# Fitting a minibinder to the helical face of an HdeA/HdeB family protein

The surface this binder covered was mostly helical, with methionine, valine, glycine and tyrosine residues in the middle and polar or charged side chains around them. It belonged to an HdeA/HdeB family protein from Alphaproteobacteria, and the sequence used may be just one domain. All structures and binding changes described here were predicted by a computational model, not observed in experiments.

Target sequence: MKRCSKLLISATALLLAGSTGFAADIIEGPVADYCRTVGTSNLVLTDNTVDLTKQVVKLMDESVAVANSPEWIHSSRPVFVWASEAKVACGMAYGYLKTNYKDEDTLNKCECFHDRMVEYMN

Starting binder, 64 residues: MSEEEKAFKEMEDAAKDKIKKSGGKTSKSELREFLNGFEIIYEDYVDTDEFEKKVEEIVRELLQ

Co-folded model of the target and the binder:
């Protein structure tokens, strides 16, 4: 049985197939390190908090959708890996924004991982 | 490790990051609000009740 079901909308199993170990290393590991030292993102340069939050939520939602997609979970392209990192980084950035803190580190990572996700989708 | 266990680990690590960046001076209410931002990320495979329980567990354990 595939334990990584995306069918939480109704009485569905909460289990999803975890397919890669290094996708689980959102803070450490080779993939997580790729975006650690990137320069200033467009998100960080966005001064209007409402616009910034909308952009972060957009990237977060896109990353979640890709990370939960069977097409990308089973793909030989590493899109799932980048999406998995992006959703967590964007989630943290969003959490910080909800608590009135513009955290540059997680904003930079959110944009960087999302850009990598999009690049590998193409 | 199950996807739920991975999600909980990510939430714990994120909470520790929040506390560190706050210089150890975040309130329980503030940490809870920060962690609640994760709900949409895990909506497809973490039950709402389990998510809320984990948030409260993290808040209680890290801000004792």
């Amino acid at each position: 049985m595939k334990r990584c079901s995306k069918l939480l909308i109704s009485a569905t199993a909460l289990l999803l197939a975890g397919s890669t170990g290094f996708a689980a290393d959102i803070i450490e590991g080779p993939v997580a390190d790729y975006c650690r030292t990137v320069g200033t993102s467009n998100l960080v340069l966005t001064d209007n908090t409402v616009d910034l939050t909308k952009q972060v939520v957009k990237l977060m939602d896109e990353s979640v959708a890709v990370a939960n997609s069977p097409e990308w979970i089973h793909s030989s392209r590493p899109v799932f890996v980048w999406a998995s990192e992006a959703k967590v980084a964007c989630g943290m950035a969003y959490g910080y924004l909800k608590t009135n803190y513009k955290d540059e580190d997680t904003l930079n990572k959110c944009e960087c991982f999302h850009d990598r996700m999009v690049e590998y989708m193409n | 490790m199950s996807e739920e266990e991975k999600a909980f680990k990510e939430m714990e690590d994120a909470a520790k990051d929040k506390i560190k960046k706050s210089g150890g001076k975040t309130s329980k209410s503030e940490l809870r609000e920060f962690l609640n931002g994760f709900e949409i990320i895990y909506e497809d495979y973490v039950d709402t009740d389990e998510f809320e329980k984990k948030v409260e567990e993290i808040v209680r354990e890290l801000l004792q």

The binder's first helix ran past the target's Val88, Met92 and Tyr96 toward Asp103 and Asp105. Its second helix stretched from the target's Thr99 to Met60 and Val64, and the following loop reached the target's Asn68. Each design was made from the best design so far and compared with it.

## 1. K21D and F38I

The binder's Lys21, in the first helix, lay against the target's Tyr96 and formed salt bridges with Asp103 and Asp105. Phe38, in the second helix, covered the target's Gly91 and Met92. With both mutated, computed binding went down sharply.

Asp21 hydrogen-bonded to the target's Tyr96 but put a negative charge near Asp103, while Ile38 reached only Met92. The binder shifted, losing several first-helix contacts. Replacing attraction with repulsion was a plausible cause, though the two mutations could not be separated here.

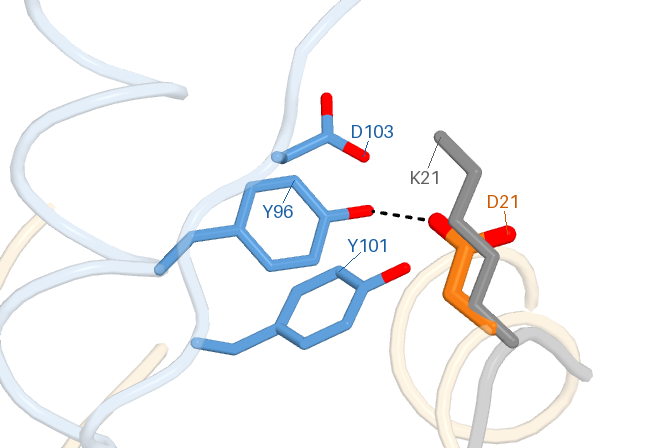
K21D near the target's Tyr96, Tyr101 and Asp103, with the old binder laid onto the new pose, the old side chain gray, the new one orange and target residues blue. Here and below, any dashes link polar atoms that lie close in one sampled model; the text goes by what most predictions agree on, which may be fewer bonds.

## 2. E33F and Y45P

Glu33, in the binder's second helix, rested on the target's Lys98 and Thr99, and Tyr45, in its loop, hydrogen-bonded to the target's Lys87. Computed binding went down for this pair.

Phe33 kept only the Lys98 contact, and Pro45 made no lasting contact. The binder moved, and its Asp44 lost a hydrogen bond to the target's Asn68. Proline may have distorted the loop, or removing an acid beside a lysine may have been costly.

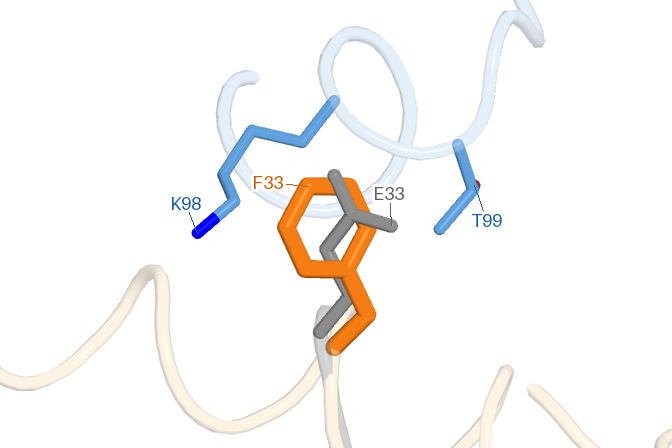
E33F beside the target's Lys98 and Thr99.

## 3. D44N

The binder's loop residue Asp44, which hydrogen-bonded to the target's Asn68, became its neutral amide counterpart. Computed binding stayed about level, and the mutation was not kept.

Asn44 leaned on Asn68 without the hydrogen bond, suggesting that neither that bond nor the negative charge was essential.

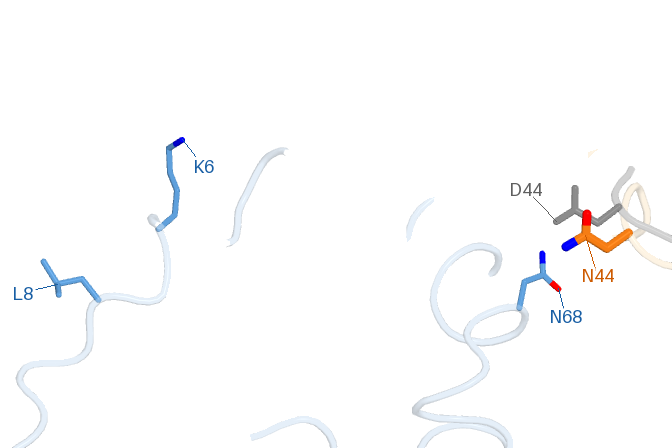
D44N with the target's Asn68, Lys6 and Leu8.

## 4. K18A and D44N

Here D44N, facing the target's Asn68, was combined with shortening the binder's Lys18, a first-helix residue that met the target's Tyr96 through packing and a backbone hydrogen bond. Computed binding went down.

Ala18 preserved both interactions, but Asn44 only grazed Asn68, and the binder's Glu30 left the target's Thr99. Since D44N alone had been neutral, K18A or the combination was probably responsible, although the contacts at position 18 did not show why.

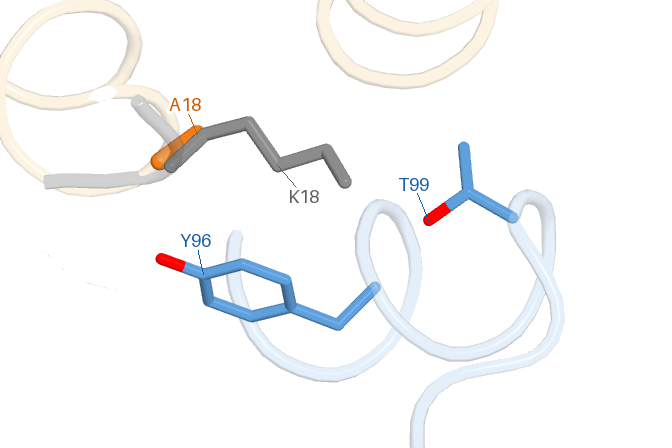
K18A next to the target's Tyr96 and Thr99.

## 5. E30A and F38I

Both mutations fell in the binder's second helix, where Glu30 touched the target's Thr99 and Phe38 lay over its Gly91 and Met92. Computed binding hardly moved, so the starting binder remained the best design so far.

Ala30 scarcely reached Thr99, Ile38 held only Met92, and a shift took the binder's Glu10 off the target's Val88. That F38I was tolerated here hinted that K21D had been the larger problem in design 1.

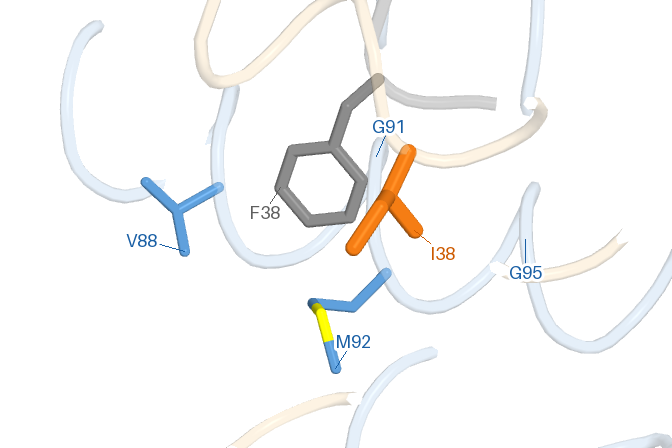
F38I among the target's Val88, Gly91, Met92 and Gly95.

## 6. A14K and D47K

Lysines replaced the binder's Ala14, which sat in the first helix against the target's Met92, and its Asp47, a loop residue with no consistent target contact. Computed binding went down steeply.

The binder could no longer be placed reliably, leaving no new contacts to interpret. A long, charged side chain may not have fitted where alanine met methionine, but the loop's charge reversal could also have contributed.

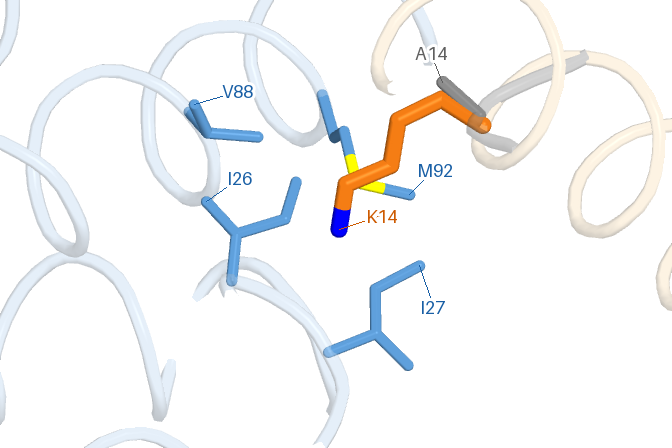
A14K laid onto the earlier design's pose, with the target's Ile26, Ile27, Val88 and Met92.

## 7. K18Q and F34L

The binder's Lys18 and Phe34 approached the target's Tyr96 from different helices, and Phe34 also covered the target's Gly95. Mutating both sent computed binding far down.

No trustworthy arrangement of the complex emerged. Glycine leaves a flat patch on a helix that an aromatic ring can cover well, so leucine may have been a poor substitute, though its effect was not separated from that of K18Q.

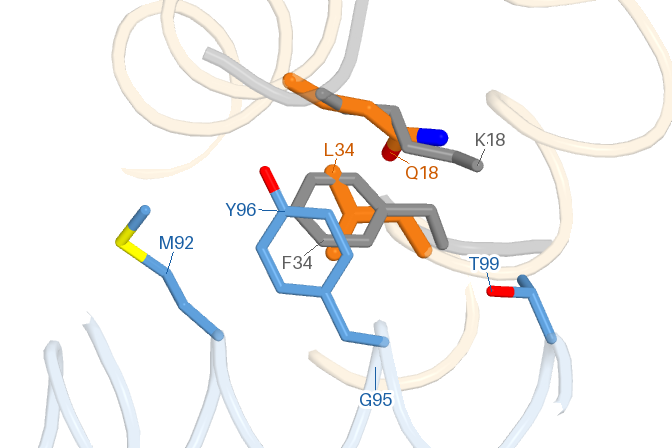
F34L and K18Q with the target's Met92, Gly95, Tyr96 and Thr99.

## 8. I41V

Ile41, late in the binder's second helix, nestled among the target's Met60, Val64 and Lys87. With valine, one carbon smaller, computed binding went up, and this became the best design so far.

Val41 kept the same partners. The binder settled differently, adding packing between its Phe38 and the target's Val88, and between its Asp44 and the target's Asn68. The smaller hydrophobic side chain probably let its neighbours sit more snugly. I41V was carried forward.

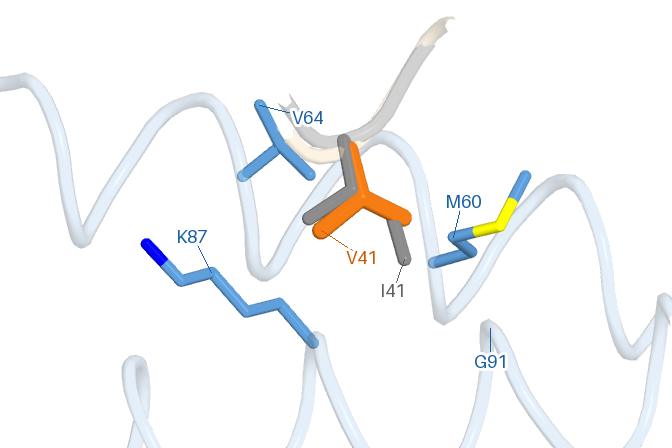
I41V among the target's Met60, Val64, Lys87 and Gly91.

## 9. V41F

The binder's new Val41, against the target's Met60, Val64 and Lys87, was enlarged to phenylalanine. Computed binding went down by a wide margin.

The binder's placement became uncertain. Given that valine had outperformed isoleucine, the simplest reading was that this site had too little room for a ring.

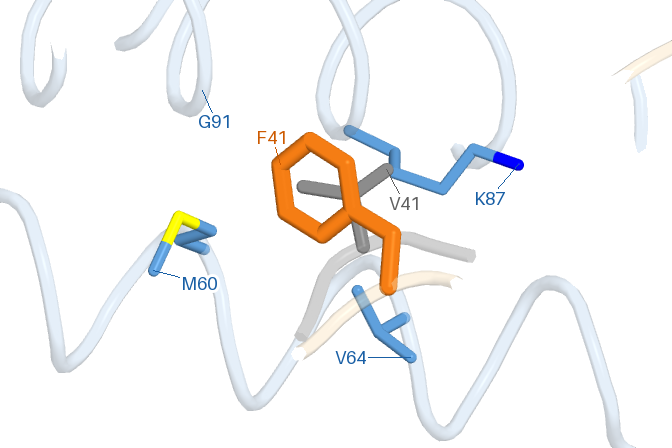
V41F with the target's Met60, Val64, Lys87 and Gly91.

## 10. E10Q

Glu10, in the binder's first helix, lay against the target's Val88. Exchanging it for glutamine left computed binding essentially unchanged, and the design was set aside.

Gln10 only brushed Val88, and the binder's Phe34 lost a contact with the target's Met92 that was present in the best design so far. Neither contact seemed to matter much here.

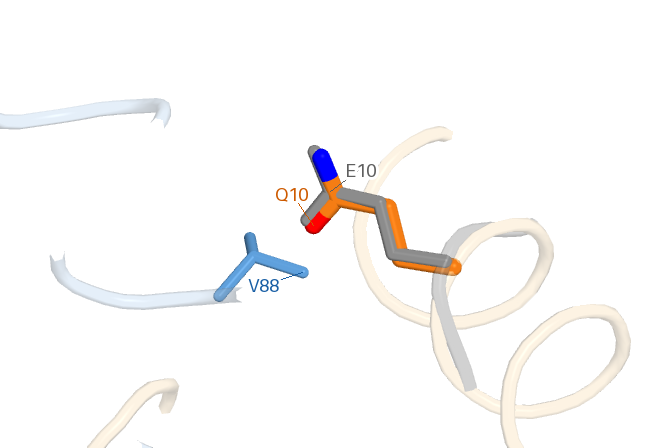
E10Q beside the target's Val88.

## 11. N36R and V41D

In the binder's second helix, Asn36 made only glancing contact with the target's Lys98, whereas Val41 sat among the target's Met60, Val64 and Lys87. Computed binding went down heavily when both were given charges.

Arg36 stayed marginal and Asp41 kept valine's neighbours, while the binder's Glu30 lost the target's Thr99. Stripping water from a carboxylate beside methionine and valine was a likely penalty, even with a lysine nearby. Arginine near Lys98 may have added repulsion.

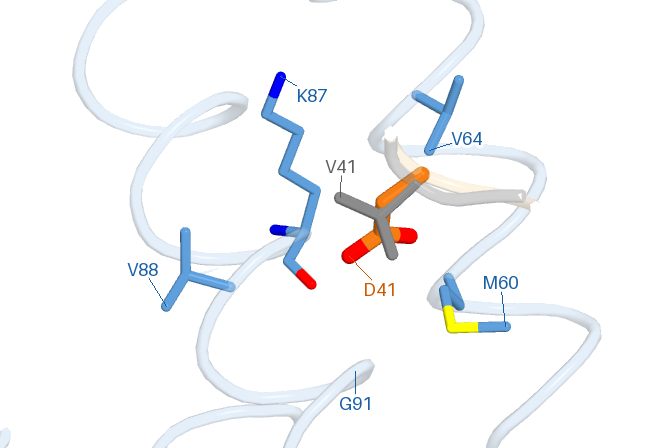
V41D among the target's Met60, Val64, Lys87, Val88 and Gly91.

## 12. F34L and D44S

The binder's Phe34 spanned the target's Met92, Gly95 and Tyr96, and its Asp44 both touched and hydrogen-bonded to the target's Asn68. In this design, computed binding went down.

Leu34 no longer reached Met92, and Ser44 kept only the hydrogen bond. The binder's Lys21 and Glu30 also lost packing against the target's Tyr96 and Thr99, respectively. As in design 7, losing the ring may have hurt, but a second mutation again clouded the picture.

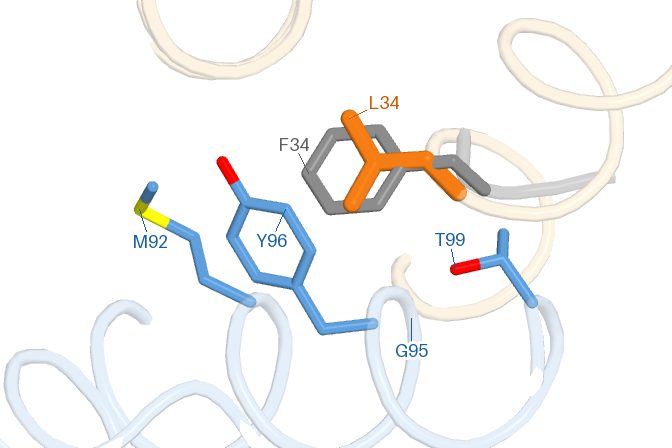
F34L facing the target's Met92, Gly95, Tyr96 and Thr99.

## 13. K18I and G37N

The binder's Lys18 contacted the target's Tyr96, while Gly37, in the second helix, skimmed the target's Met60, Gly91, Tyr94, Gly95 and Lys98. Computed binding went down a long way.

Ile18 touched the target's Tyr96 and Tyr101, and Asn37 hydrogen-bonded to its Lys98, Thr99 and Gly95 backbone. However, the binder shifted, pulling its Glu10, Ala14 and Asp17 off the target's Val88 and Met92. A side chain at position 37 may have acted as a wedge, costing more than the new hydrogen bonds returned, though K18I could have shared the blame.

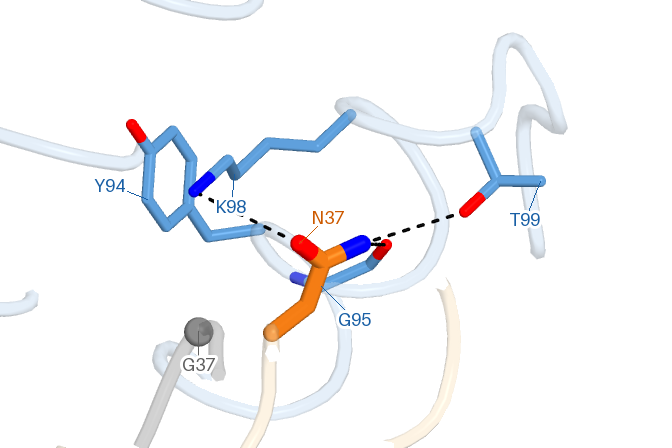
G37N with the target's Tyr94, Gly95, Lys98 and Thr99.

## 14. K21F

Phenylalanine replaced the binder's Lys21, which lay along the target's Tyr96 and paired with Asp103 and Asp105. This mutation alone drove computed binding down sharply.

The binder took a different position, with Phe21 against the target's Thr53, Lys54 and Val57. Together with design 1, this suggested that the lysine's positive charge helped anchor the binder at the acidic edge of the site.

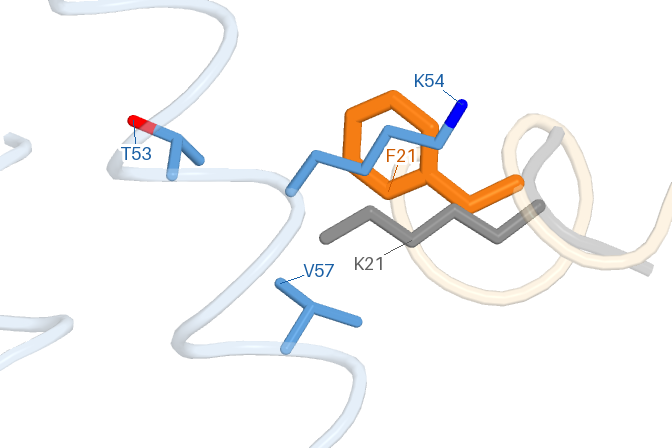
K21F near the target's Thr53, Lys54 and Val57, with the old binder laid onto the new pose.

## 15. G37L

The binder's Gly37, lightly touching the target around Gly91, Tyr94 and Gly95, became leucine. Computed binding went down greatly.

Leu37 pressed on the target's Lys98, while the binder's Glu33 lost its packing and salt bridge with that lysine and its Glu30 left the target's Thr99. Both polar and hydrophobic replacements had now fared badly, so bulk itself was the likely problem.

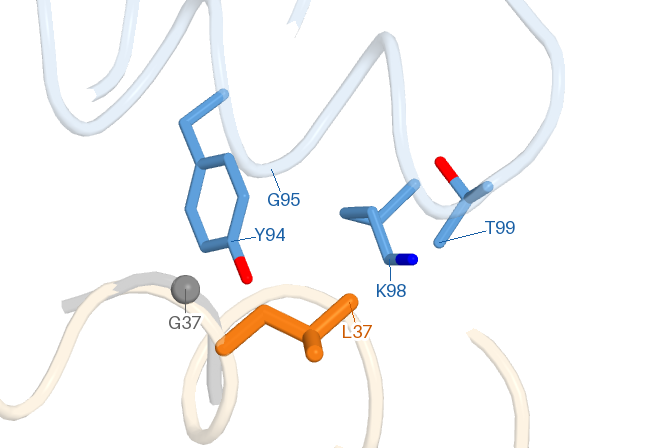
G37L beside the target's Tyr94, Gly95, Lys98 and Thr99.

## 16. F34I and N36H

This design changed the binder's Phe34, over the target's Met92, Gly95 and Tyr96, and its Asn36, at the fringe of the target's Lys98. Computed binding went down severely.

The prediction offered no dependable placement. Isoleucine, branched close to the backbone, may have been unable to mimic the flat ring, although a contribution from His36 could not be excluded.

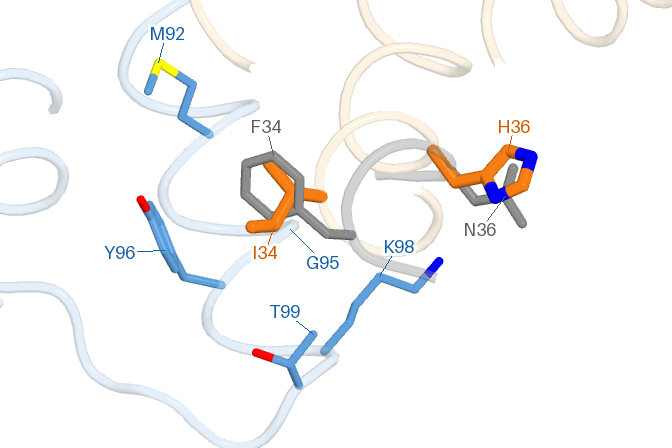
F34I and N36H with the target's Met92, Gly95, Tyr96, Lys98 and Thr99.

## 17. E10Q and F38M

The binder's Glu10 touched the target's Val88, and its Phe38 covered the target's Val88, Gly91 and Met92. With both mutated, computed binding went up, making this the best design so far.

Gln10 hardly met Val88, and Met38 lay on Gly91 and Met92. The binder's Asp17 gained a backbone hydrogen bond to the target's Tyr96, while its Val41 lost touch with the target's Val64. Because E10Q alone had been neutral, F38M probably supplied the gain, alone or in combination. Flexible methionine may have fitted this shallow surface better than phenylalanine or isoleucine.

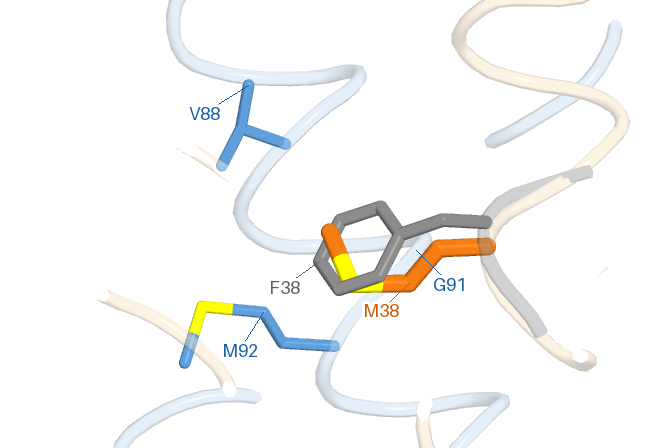
F38M against the target's Val88, Gly91 and Met92.

## What this target wants from a binder

The best design overall was design 17, carrying E10Q, F38M and I41V. Its computed binding was far above that of the starting binder, and its interface was predicted with confidence.

Final sequence: MSEEEKAFKQMEDAAKDKIKKSGGKTSKSELREFLNGMEIVYEDYVDTDEFEKKVEEIVRELLQ

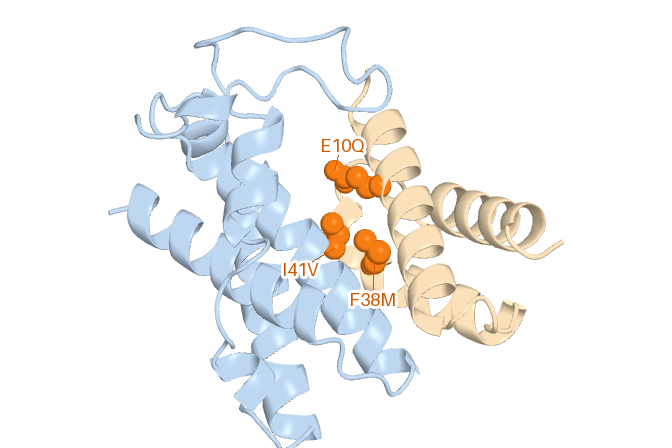
The whole final complex, with the target pale blue, the binder pale orange and the side chains that differ from the start as orange spheres.

The predictions favored a closely fitted hydrophobic centre. That meant a compact valine at binder position 41 against the target's Met60 and Lys87, methionine at 38 over Gly91 and Met92, and glycine at 37, where the helices came close. Phenylalanine at 34 and alanine at 14 also appeared preferred, though they were only changed alongside other residues.

At the rim, the predictions favored the binder's Lys21 facing the target's Asp103 and Asp105, and probably its Lys18 beside the target's Tyr96. Binder positions 10, 30 and 44 were more forgiving. The changes to avoid were added bulk at 37, a ring or probably an acid at 41, and loss of the positive charge at 21.